Biochemist: The target is a toxin from Zetaproteobacteria, possibly just one domain of it: MPACKVKLSDLAVADLVNIENYTAKTWGEAQADKYLAQLEQRINWLAGHVQLGRSREDIEYGLFSFPEGHHIVFYRLNGSLLEVARILHESMDVTQQLSS

The starting nanobody is: QVQLVESGGGSVQAGGSLRLSCAASGRTDSIKFLAWFRQAPGKERENVAVIERKRGRTYYAESVKGRFTISRDNAKNTVYLQMNSLKPEDTAVYYCAANTRRFLLANYAENVDYWGQGTQVTVSS

Predicted structure:
């Protein structure tokens, strides 16, 4: 199958800003750059491997998740578009974070 | 808002070189990434190169690595694409793009905030 195009939702962009800020404050800007690049590489990989994500219909019909590092990438598929819905820390209550 | 204006397109024979320029105006202090995309007839718009404003880090599509160089003149709010060793396959409309968001997925057109009007590059054999 051809790889999907990728779009970040506004919330996913905000999630990444928060991840960057926390990582930079805790472990420095170099680690934040490395970790954000790691997340980007995973999302690019996922665009060609969309069927490998876990179905999360327990939360929302058509939602999928895939882990990377200490975060979980939540995404939806619409034709050839992969929309990243959220990027949440693995310890978060995903129902509360995604129900709004 | 940000306005982007491309220039420098034209026709050249295979093996030749061209340099594209993109002048940014408006709220240019909000720009995090600048990029070049291209669209050949009948194909989807694809990323060519990206440059991060703050650190100057660059990314290139595999098809142009070693031949194209993206650069920026911060004082002029201008980004350049030096295209060497041009091939007929490089024929396309080239678009300047800007993102005001930090994340690195600027290689997808769906995440671009601002587009220029495009400039035609034609490479004849």
């Amino acid at each position: 199958m051809p790889a999907c195009k990728v779009k970040l939702s506004d919330l996913a962009v905000a999630d990444l800003v928060n991840i960057e800020n926390y990582t930079a404050k805790t472990w420095g800007e170099a680690q934040a750059d490395k970790y954000l690049a790691q997340l980007e590489q995973r999302i690019n990989w996922l665009a060609g491997h969309v069927q490998l994500g876990r179905s999360r219909e327990d939360i929302e019909y058509g939602l999928f998740s895939f882990p990377e590092g200490h975060h979980i990438v939540f995404y939806r598929l619409n034709g050839s578009l992969l929309e990243v819905a959220r990027i949440l820390h693995e310890s978060m209550d995903v129902t509360q974070q995604l129900s709004s | 808002q940000v306005q982007l204006v491309e220039s420098g397109g034209g026709s050249v024979q295979a093996g030749g070189s061209l340099r594209l320029s993109c002048a940014a105006s408006g709220r240019t202090d909000s720009i995090k990434f600048l990029a070049w995309f291209r669209q050949a007839p009948g194909k989807e718009r694809e990323n060519v190169a990206v440059i991060e404003r703050k650190r100057g880090r660059t990314y290139y599509a595999e098809s142009v690595k070693g031949r194209f160089t993206i650069s920026r003149d911060n004082a002029k709010n201008t980004v350049y694409l030096q295209m060497n060793s041009l091939k007929p396959e490089d024929t396309a409309v080239y678009y300047c793009a800007a993102n005001t968001r930090r994340f690195l997925l600027a290689n997808y057109a769906e995440n671009v905030d601002y587009w220029g009007q495009g400039t035609q590059v034609t490479v004849s054999s």

Structural biologist: Every structure and every effect on binding here is a model's prediction, with no experiment behind it.

Biochemist: Numbering each chain sequentially, what do R102Y and N111F do in the nanobody's CDR3?

Structural biologist: The pair ranks lower. Arg102 forms salt bridges with target Glu20 and Asp33, and Asn111 hydrogen-bonds to the backbone of target Val6 and Leu8. Phenylalanine cannot replace those bonds, which may matter, but the variant's placement is uncertain.

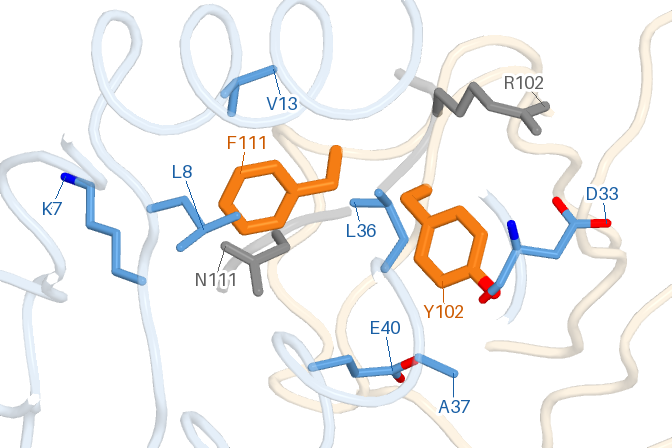
R102Y and N111F near target Lys7, Leu8 and Asp33, with old side chains gray, new ones orange and target residues blue. In every panel, a dashed line is a polar contact in that particular model; the text goes by what most predictions agree on, which may be fewer bonds.

Biochemist: What about R53W, R55S and R57I in CDR2?

Structural biologist: Computed binding goes down. Arg55 pairs with target Asp33, Arg57 grazes it, and Arg53 has no lasting contact. Removing so much positive charge near an acidic patch could hurt, though no reliable complex emerges.

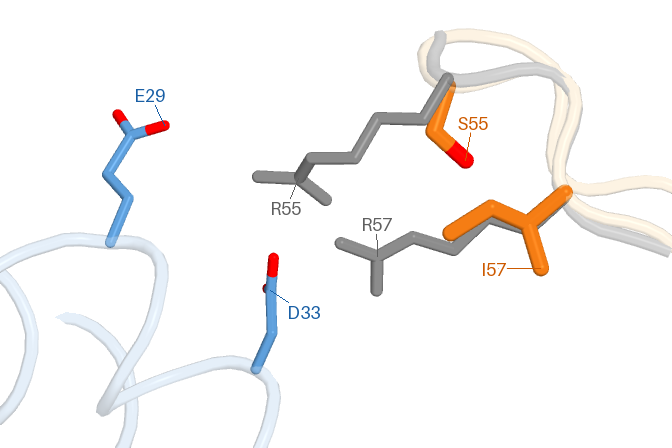
R55S and R57I, overlaid on the earlier pose, with target Glu29 and Asp33.

Biochemist: And N107Y with Y108A, in CDR3?

Structural biologist: The calculation disfavors them. Asn107 only brushes the target, but Tyr108 lies against target Lys5 and Val6 and hydrogen-bonds to Asn44. The new pose is unresolved; I suspect the missing ring and hydroxyl.

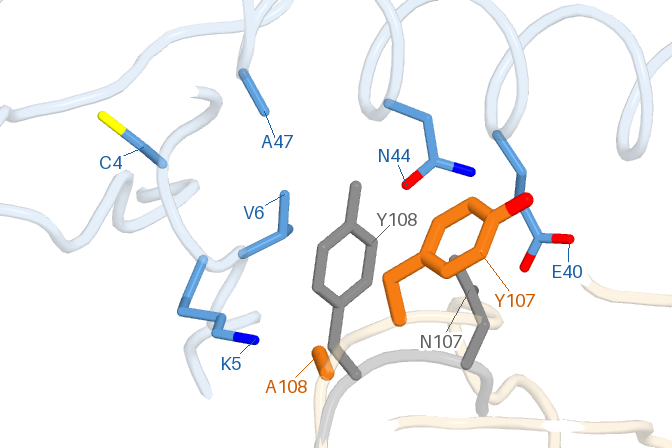
N107Y and Y108A beside target Lys5, Val6 and Asn44.

Biochemist: How do R53S in CDR2 and R102L in CDR3 fare?

Structural biologist: They rank far higher, and this becomes the best design so far. Position 53 has no steady contact either way. Leu102 gives up the arginine's salt bridges and settles against target Leu16, a plausible hydrophobic match. Nearby, binder Lys54 gains a salt bridge to target Glu29, Arg101 gains one to Asp10, and Leu104 meets Leu36, while binder Phe103 loses its hold. The credit could belong to either mutation.

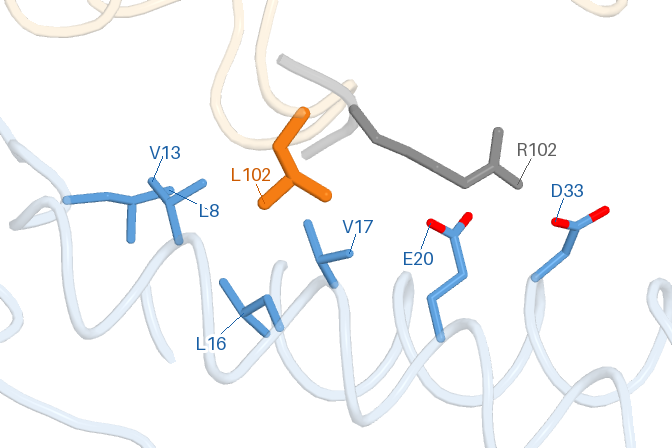
R102L among target Val13, Leu16, Glu20 and Asp33.

Biochemist: With those carried forward, what do R101T and Y108E do in CDR3?

Structural biologist: Predicted binding is much weaker, with no dependable pose. Threonine cannot keep Arg101's salt bridge to target Asp10, and glutamate lacks the ring that Tyr108 lays against target Lys5 and Val6. Either loss may contribute.

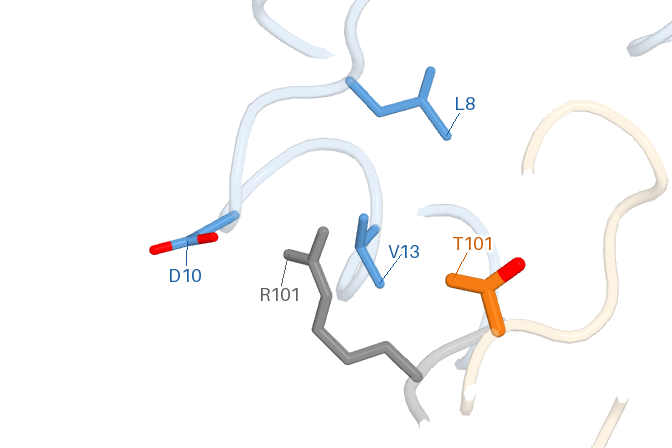
R101T near target Asp10 and Val13.

Biochemist: What about L105M and Y108T in the same loop?

Structural biologist: They rank far worse. Leu105 nestles against target Leu8, Glu40 and Ile43, with a backbone hydrogen bond to Glu40. Flexible methionine might fit less snugly, but Tyr108 is also gone, and the model cannot settle on a complex.

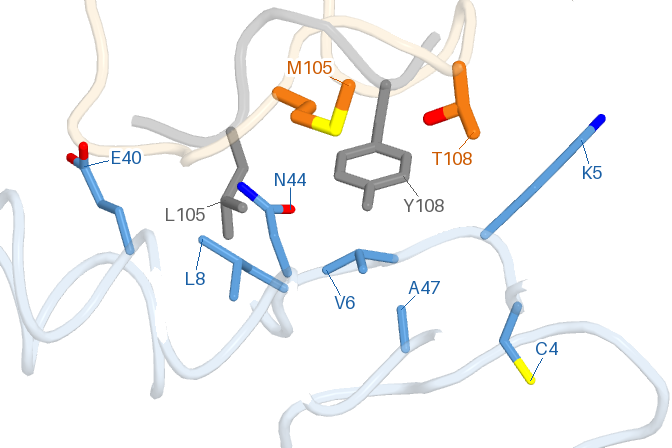
L105M and Y108T with target Val6, Leu8, Glu40 and Asn44.

Biochemist: And L104Y with E110W, also in CDR3?

Structural biologist: Computed binding drops sharply. Leu104 rests on target Leu36 and Glu40, while Glu110 lies along target Lys5 and Lys7. Large rings might crowd these sites, and tryptophan removes a complementary charge, though the resulting geometry is unclear.

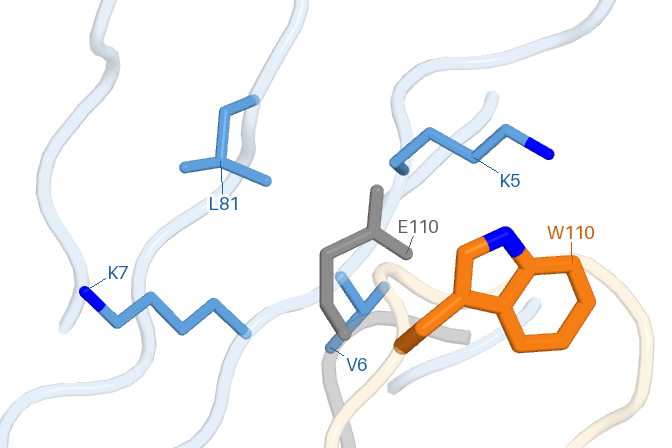
E110W beside target Lys5 and Lys7.

Biochemist: What does R55Y do alone in CDR2?

Structural biologist: It ranks lower. Arg55's salt bridges to target Glu29 and Asp33 give way to a tyrosine hydrogen bond with Glu29. A bulky neutral ring may suit this acidic patch poorly.

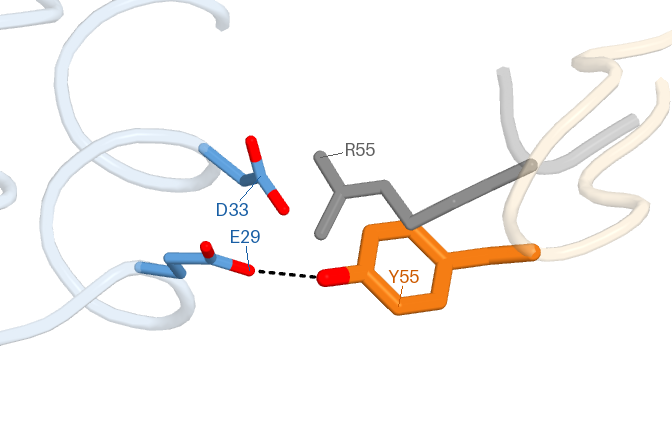
R55Y with target Glu29 and Asp33.

Biochemist: How about R101I, A106H and N107S in CDR3?

Structural biologist: The calculation strongly disfavors them, and the docking is uncertain. Ala106 and Asn107 only skim target Glu40 and Asn44, respectively. Isoleucine forfeits Arg101's bridge to target Asp10, though the other mutations could matter too.

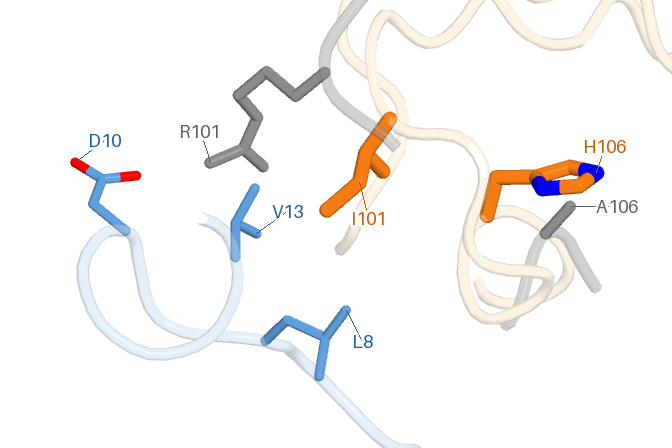
R101I and A106H, overlaid on the earlier pose, with target Leu8, Asp10 and Val13.

Biochemist: And R55K in CDR2 with L104K and L105I in CDR3?

Structural biologist: That variant is predicted to bind far more weakly. Lys55 keeps the charge facing target Glu29 and Asp33, but Lys104 puts a charge where leucine meets target Leu36, and isoleucine reshapes the side chain against target Leu8 and Ile43. Without a credible pose, those are only suspects.

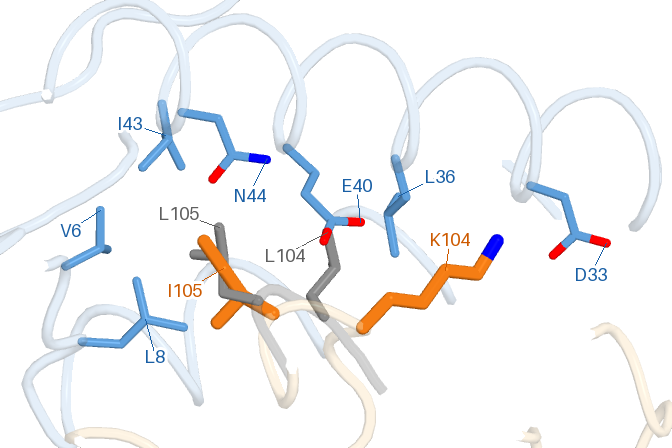
L104K and L105I near target Leu8, Leu36, Glu40 and Ile43.

Biochemist: What happens with L105Y and N107L in CDR3?

Structural biologist: They rank much lower, and the nanobody shifts. Tyr105 only grazes target Leu8 and Val13, losing the leucine's contacts with Glu40 and Ile43, which suggests it is too large. Leu107 does rest against target Asn44, and binder Lys32 pairs with target Glu20. However, binder Arg101 and Leu104 lose contacts, and binder Glu52 comes close to the like-charged target Asp33.

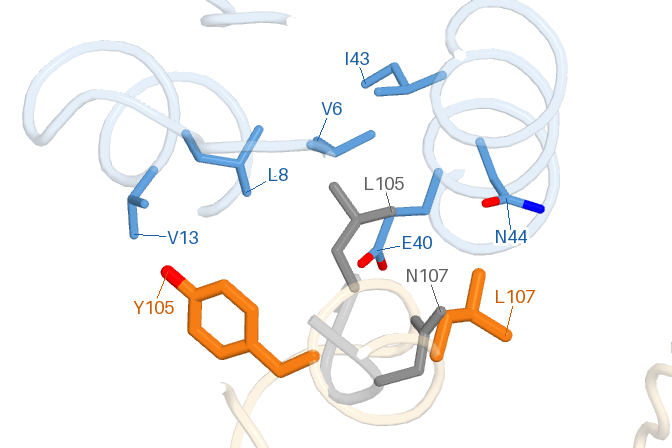
L105Y and N107L with target Leu8, Val13, Ile43 and Asn44.

Biochemist: And R55N alone in CDR2?

Structural biologist: Computed binding is essentially unchanged, so it is not kept. Asparagine loses the bridges to target Glu29 and Asp33 and makes no steady contact. Those bridges appear dispensable, so tyrosine's penalty probably reflects its bulk more than the lost charge.

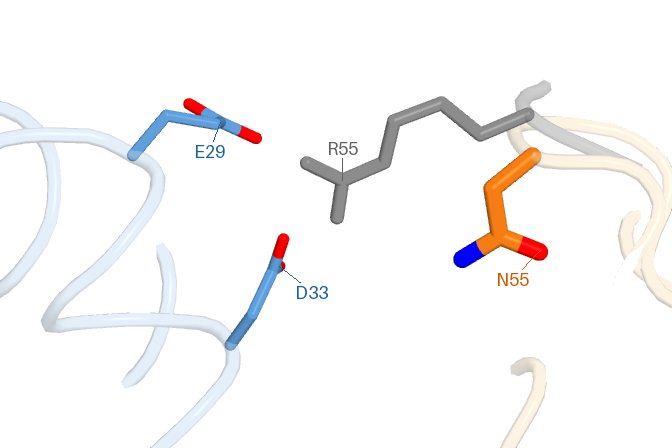
R55N with target Glu29 and Asp33.

Biochemist: What about L102V and L104K in CDR3?

Structural biologist: The pair ranks far worse and cannot be placed reliably. Shorter valine may fail to reach target Leu16, and lysine again replaces a hydrophobic partner for target Leu36.

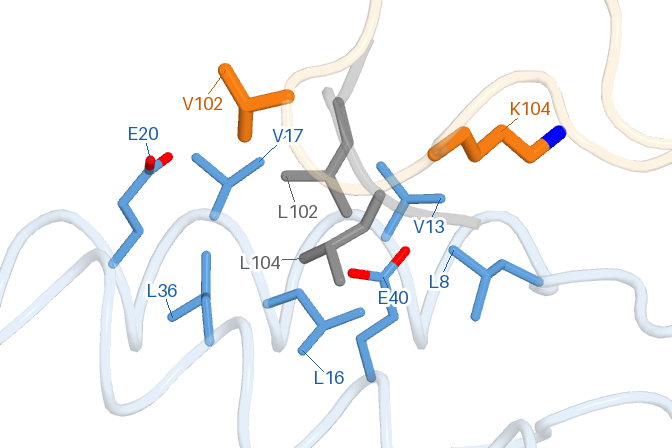
L102V and L104K, overlaid on the earlier pose, with target Leu16, Leu36 and Glu40.

Biochemist: What does R101P do to that loop?

Structural biologist: Computed binding goes down. Proline touches target Val13 and Val17 but loses the Asp10 salt bridge. The backbone bond to target Glu40 passes from binder Leu105 to Phe103 and Leu104, and Leu104 leaves target Leu36. Proline's rigidity may be rearranging the loop.

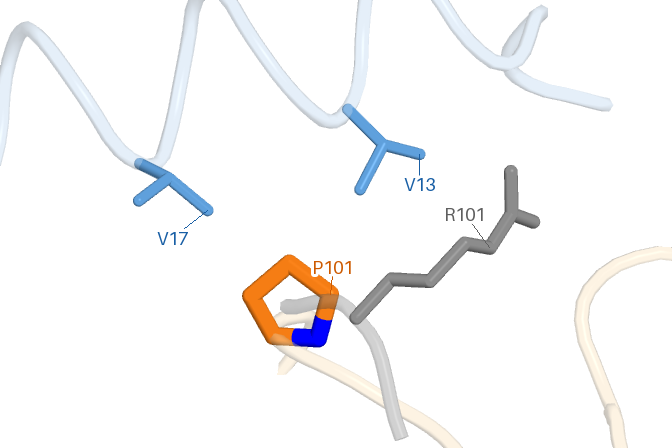
R101P with target Val13 and Val17, the old binder overlaid on the new pose.

Biochemist: And F103W, also in CDR3?

Structural biologist: It is predicted to bind more tightly and becomes the best design so far. Phe103 has no steady contact by this stage, whereas tryptophan lies against target Asp33 and Leu36 and hydrogen-bonds to Glu20. Its larger ring and indole NH seem to suit this mixed hydrophobic and acidic surface.

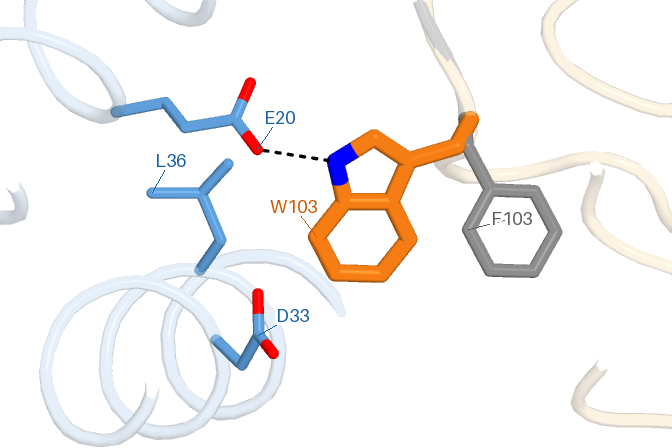
F103W with target Glu20, Asp33 and Leu36.

Biochemist: Building on that, how do E52T in CDR2, and R101K and A106G in CDR3, fare?

Structural biologist: The calculation favors them, so all are carried forward. Positions 52 and 106 make no steady contact before or after, and Lys101 loses the bridge to target Asp10, merely brushing Val13 and Val17. The contacts don't explain the gain. Removing a negative charge near the target's acids might help, but that mutation is not isolated.

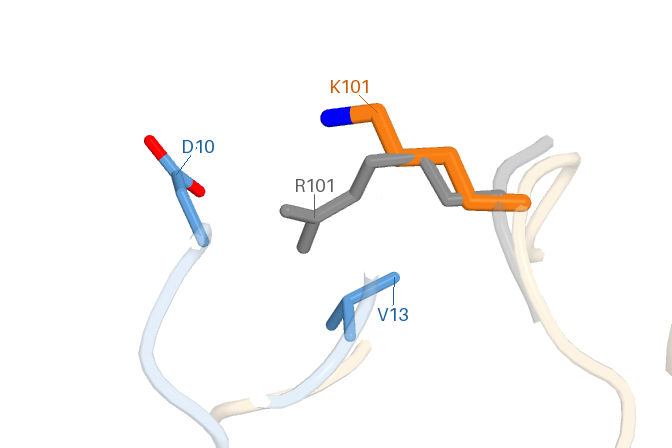
R101K near target Asp10 and Val13.

Biochemist: What about K54G and R55K in CDR2, with L104H in CDR3?

Structural biologist: They rank far lower, leaving the pose undetermined. Lys54 now bridges target Glu20, Glu29 and Asp33, which glycine cannot do. Histidine is more polar than Leu104, which sits against target Leu16, Leu36 and Glu40. Both look more disruptive than swapping Arg55, by target Asp33, for lysine.

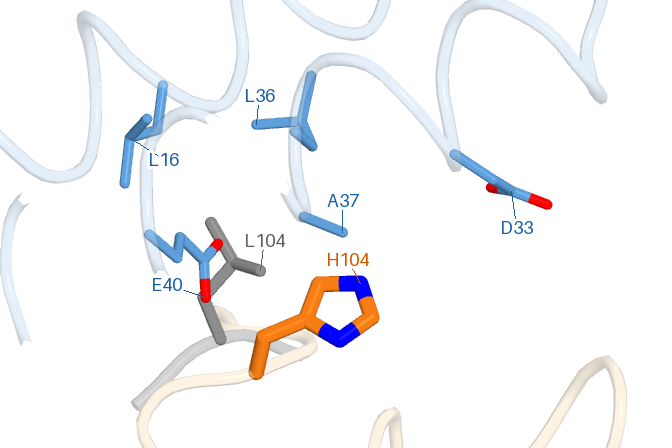
L104H among target Leu16, Leu36 and Glu40.

Biochemist: And E110Y alone in CDR3?

Structural biologist: Computed binding falls steeply, with no trustworthy pose. Glu110 lies along target Lys5 and Lys7, so lost charge complementarity or added bulk could explain it. Both would fit the earlier tryptophan variant.

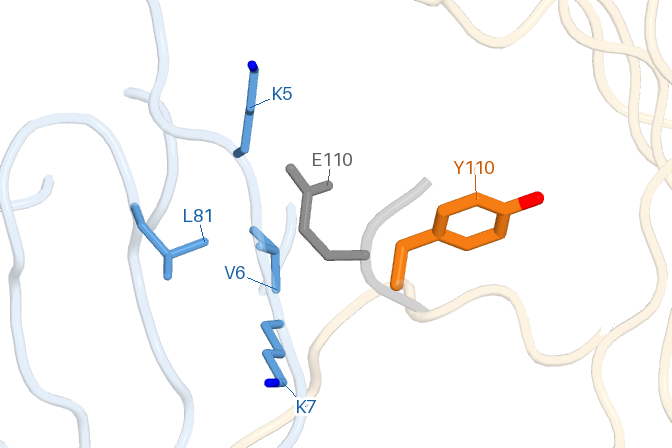
E110Y, overlaid on the earlier pose, with target Lys5 and Lys7.

Biochemist: How does a round with K101R, L102Q and Y108D in CDR3 go?

Structural biologist: It ranks much worse, and its placement is unclear. Arginine has been tolerated at 101, so I suspect the others: polar glutamine replaces the leucine against target Leu16, and aspartate removes the ring against target Lys5 and Val6.

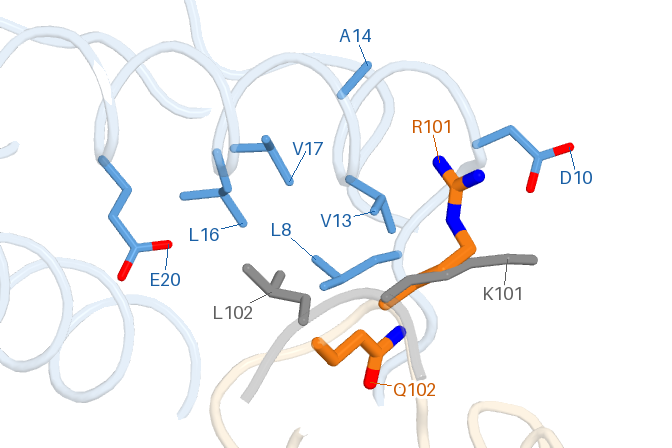
K101R and L102Q, overlaid on the earlier pose, with target Asp10, Val13 and Leu16.

Biochemist: Which design is best overall?

Structural biologist: The one carrying E52T, R53S, R101K, R102L, F103W and A106G, which ranks far above the start and has a confidently predicted interface: QVQLVESGGGSVQAGGSLRLSCAASGRTDSIKFLAWFRQAPGKERENVAVITSKRGRTYYAESVKGRFTISRDNAKNTVYLQMNSLKPEDTAVYYCAANTKLWLLGNYAENVDYWGQGTQVTVSS

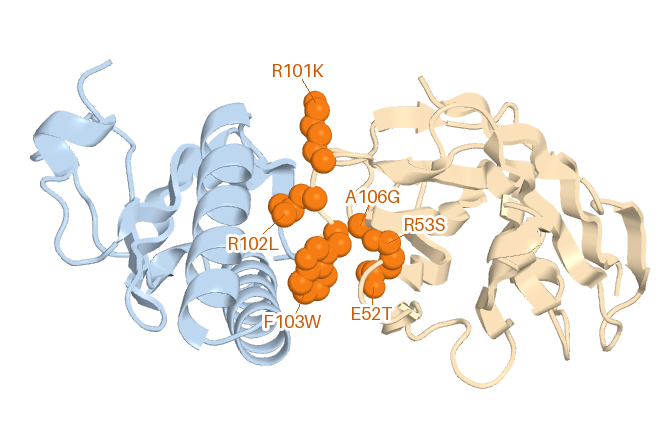
The final complex, with the target pale blue, the binder pale orange and side chains that differ from the start as orange spheres.

Biochemist: So what does this target want from a binder?

Structural biologist: The predictions favor a hydrophobic CDR3 against the target's helices: Leu102 on Leu16, Leu104 on Leu16 and Leu36, and Leu105 on Leu8 and Ile43. Tryptophan at 103 adds both ring contact and a hydrogen bond to target Glu20.

Along the target's strand, they favor keeping Tyr108 against Lys5 and Val6, Asn111 bonded to the backbone, and acidic Glu110 and framework Glu44 by the lysines. Binder Lys54 complements target Glu20, Glu29 and Asp33, while the salt bridges from positions 55 and 101 appear optional.

They disfavor tyrosine at 55, proline at 101 and aromatics at 110. Replacing Tyr108, putting polar residues at 102 or 104, or reshaping Leu105 also looks unwise, though those mutations appear only in combinations.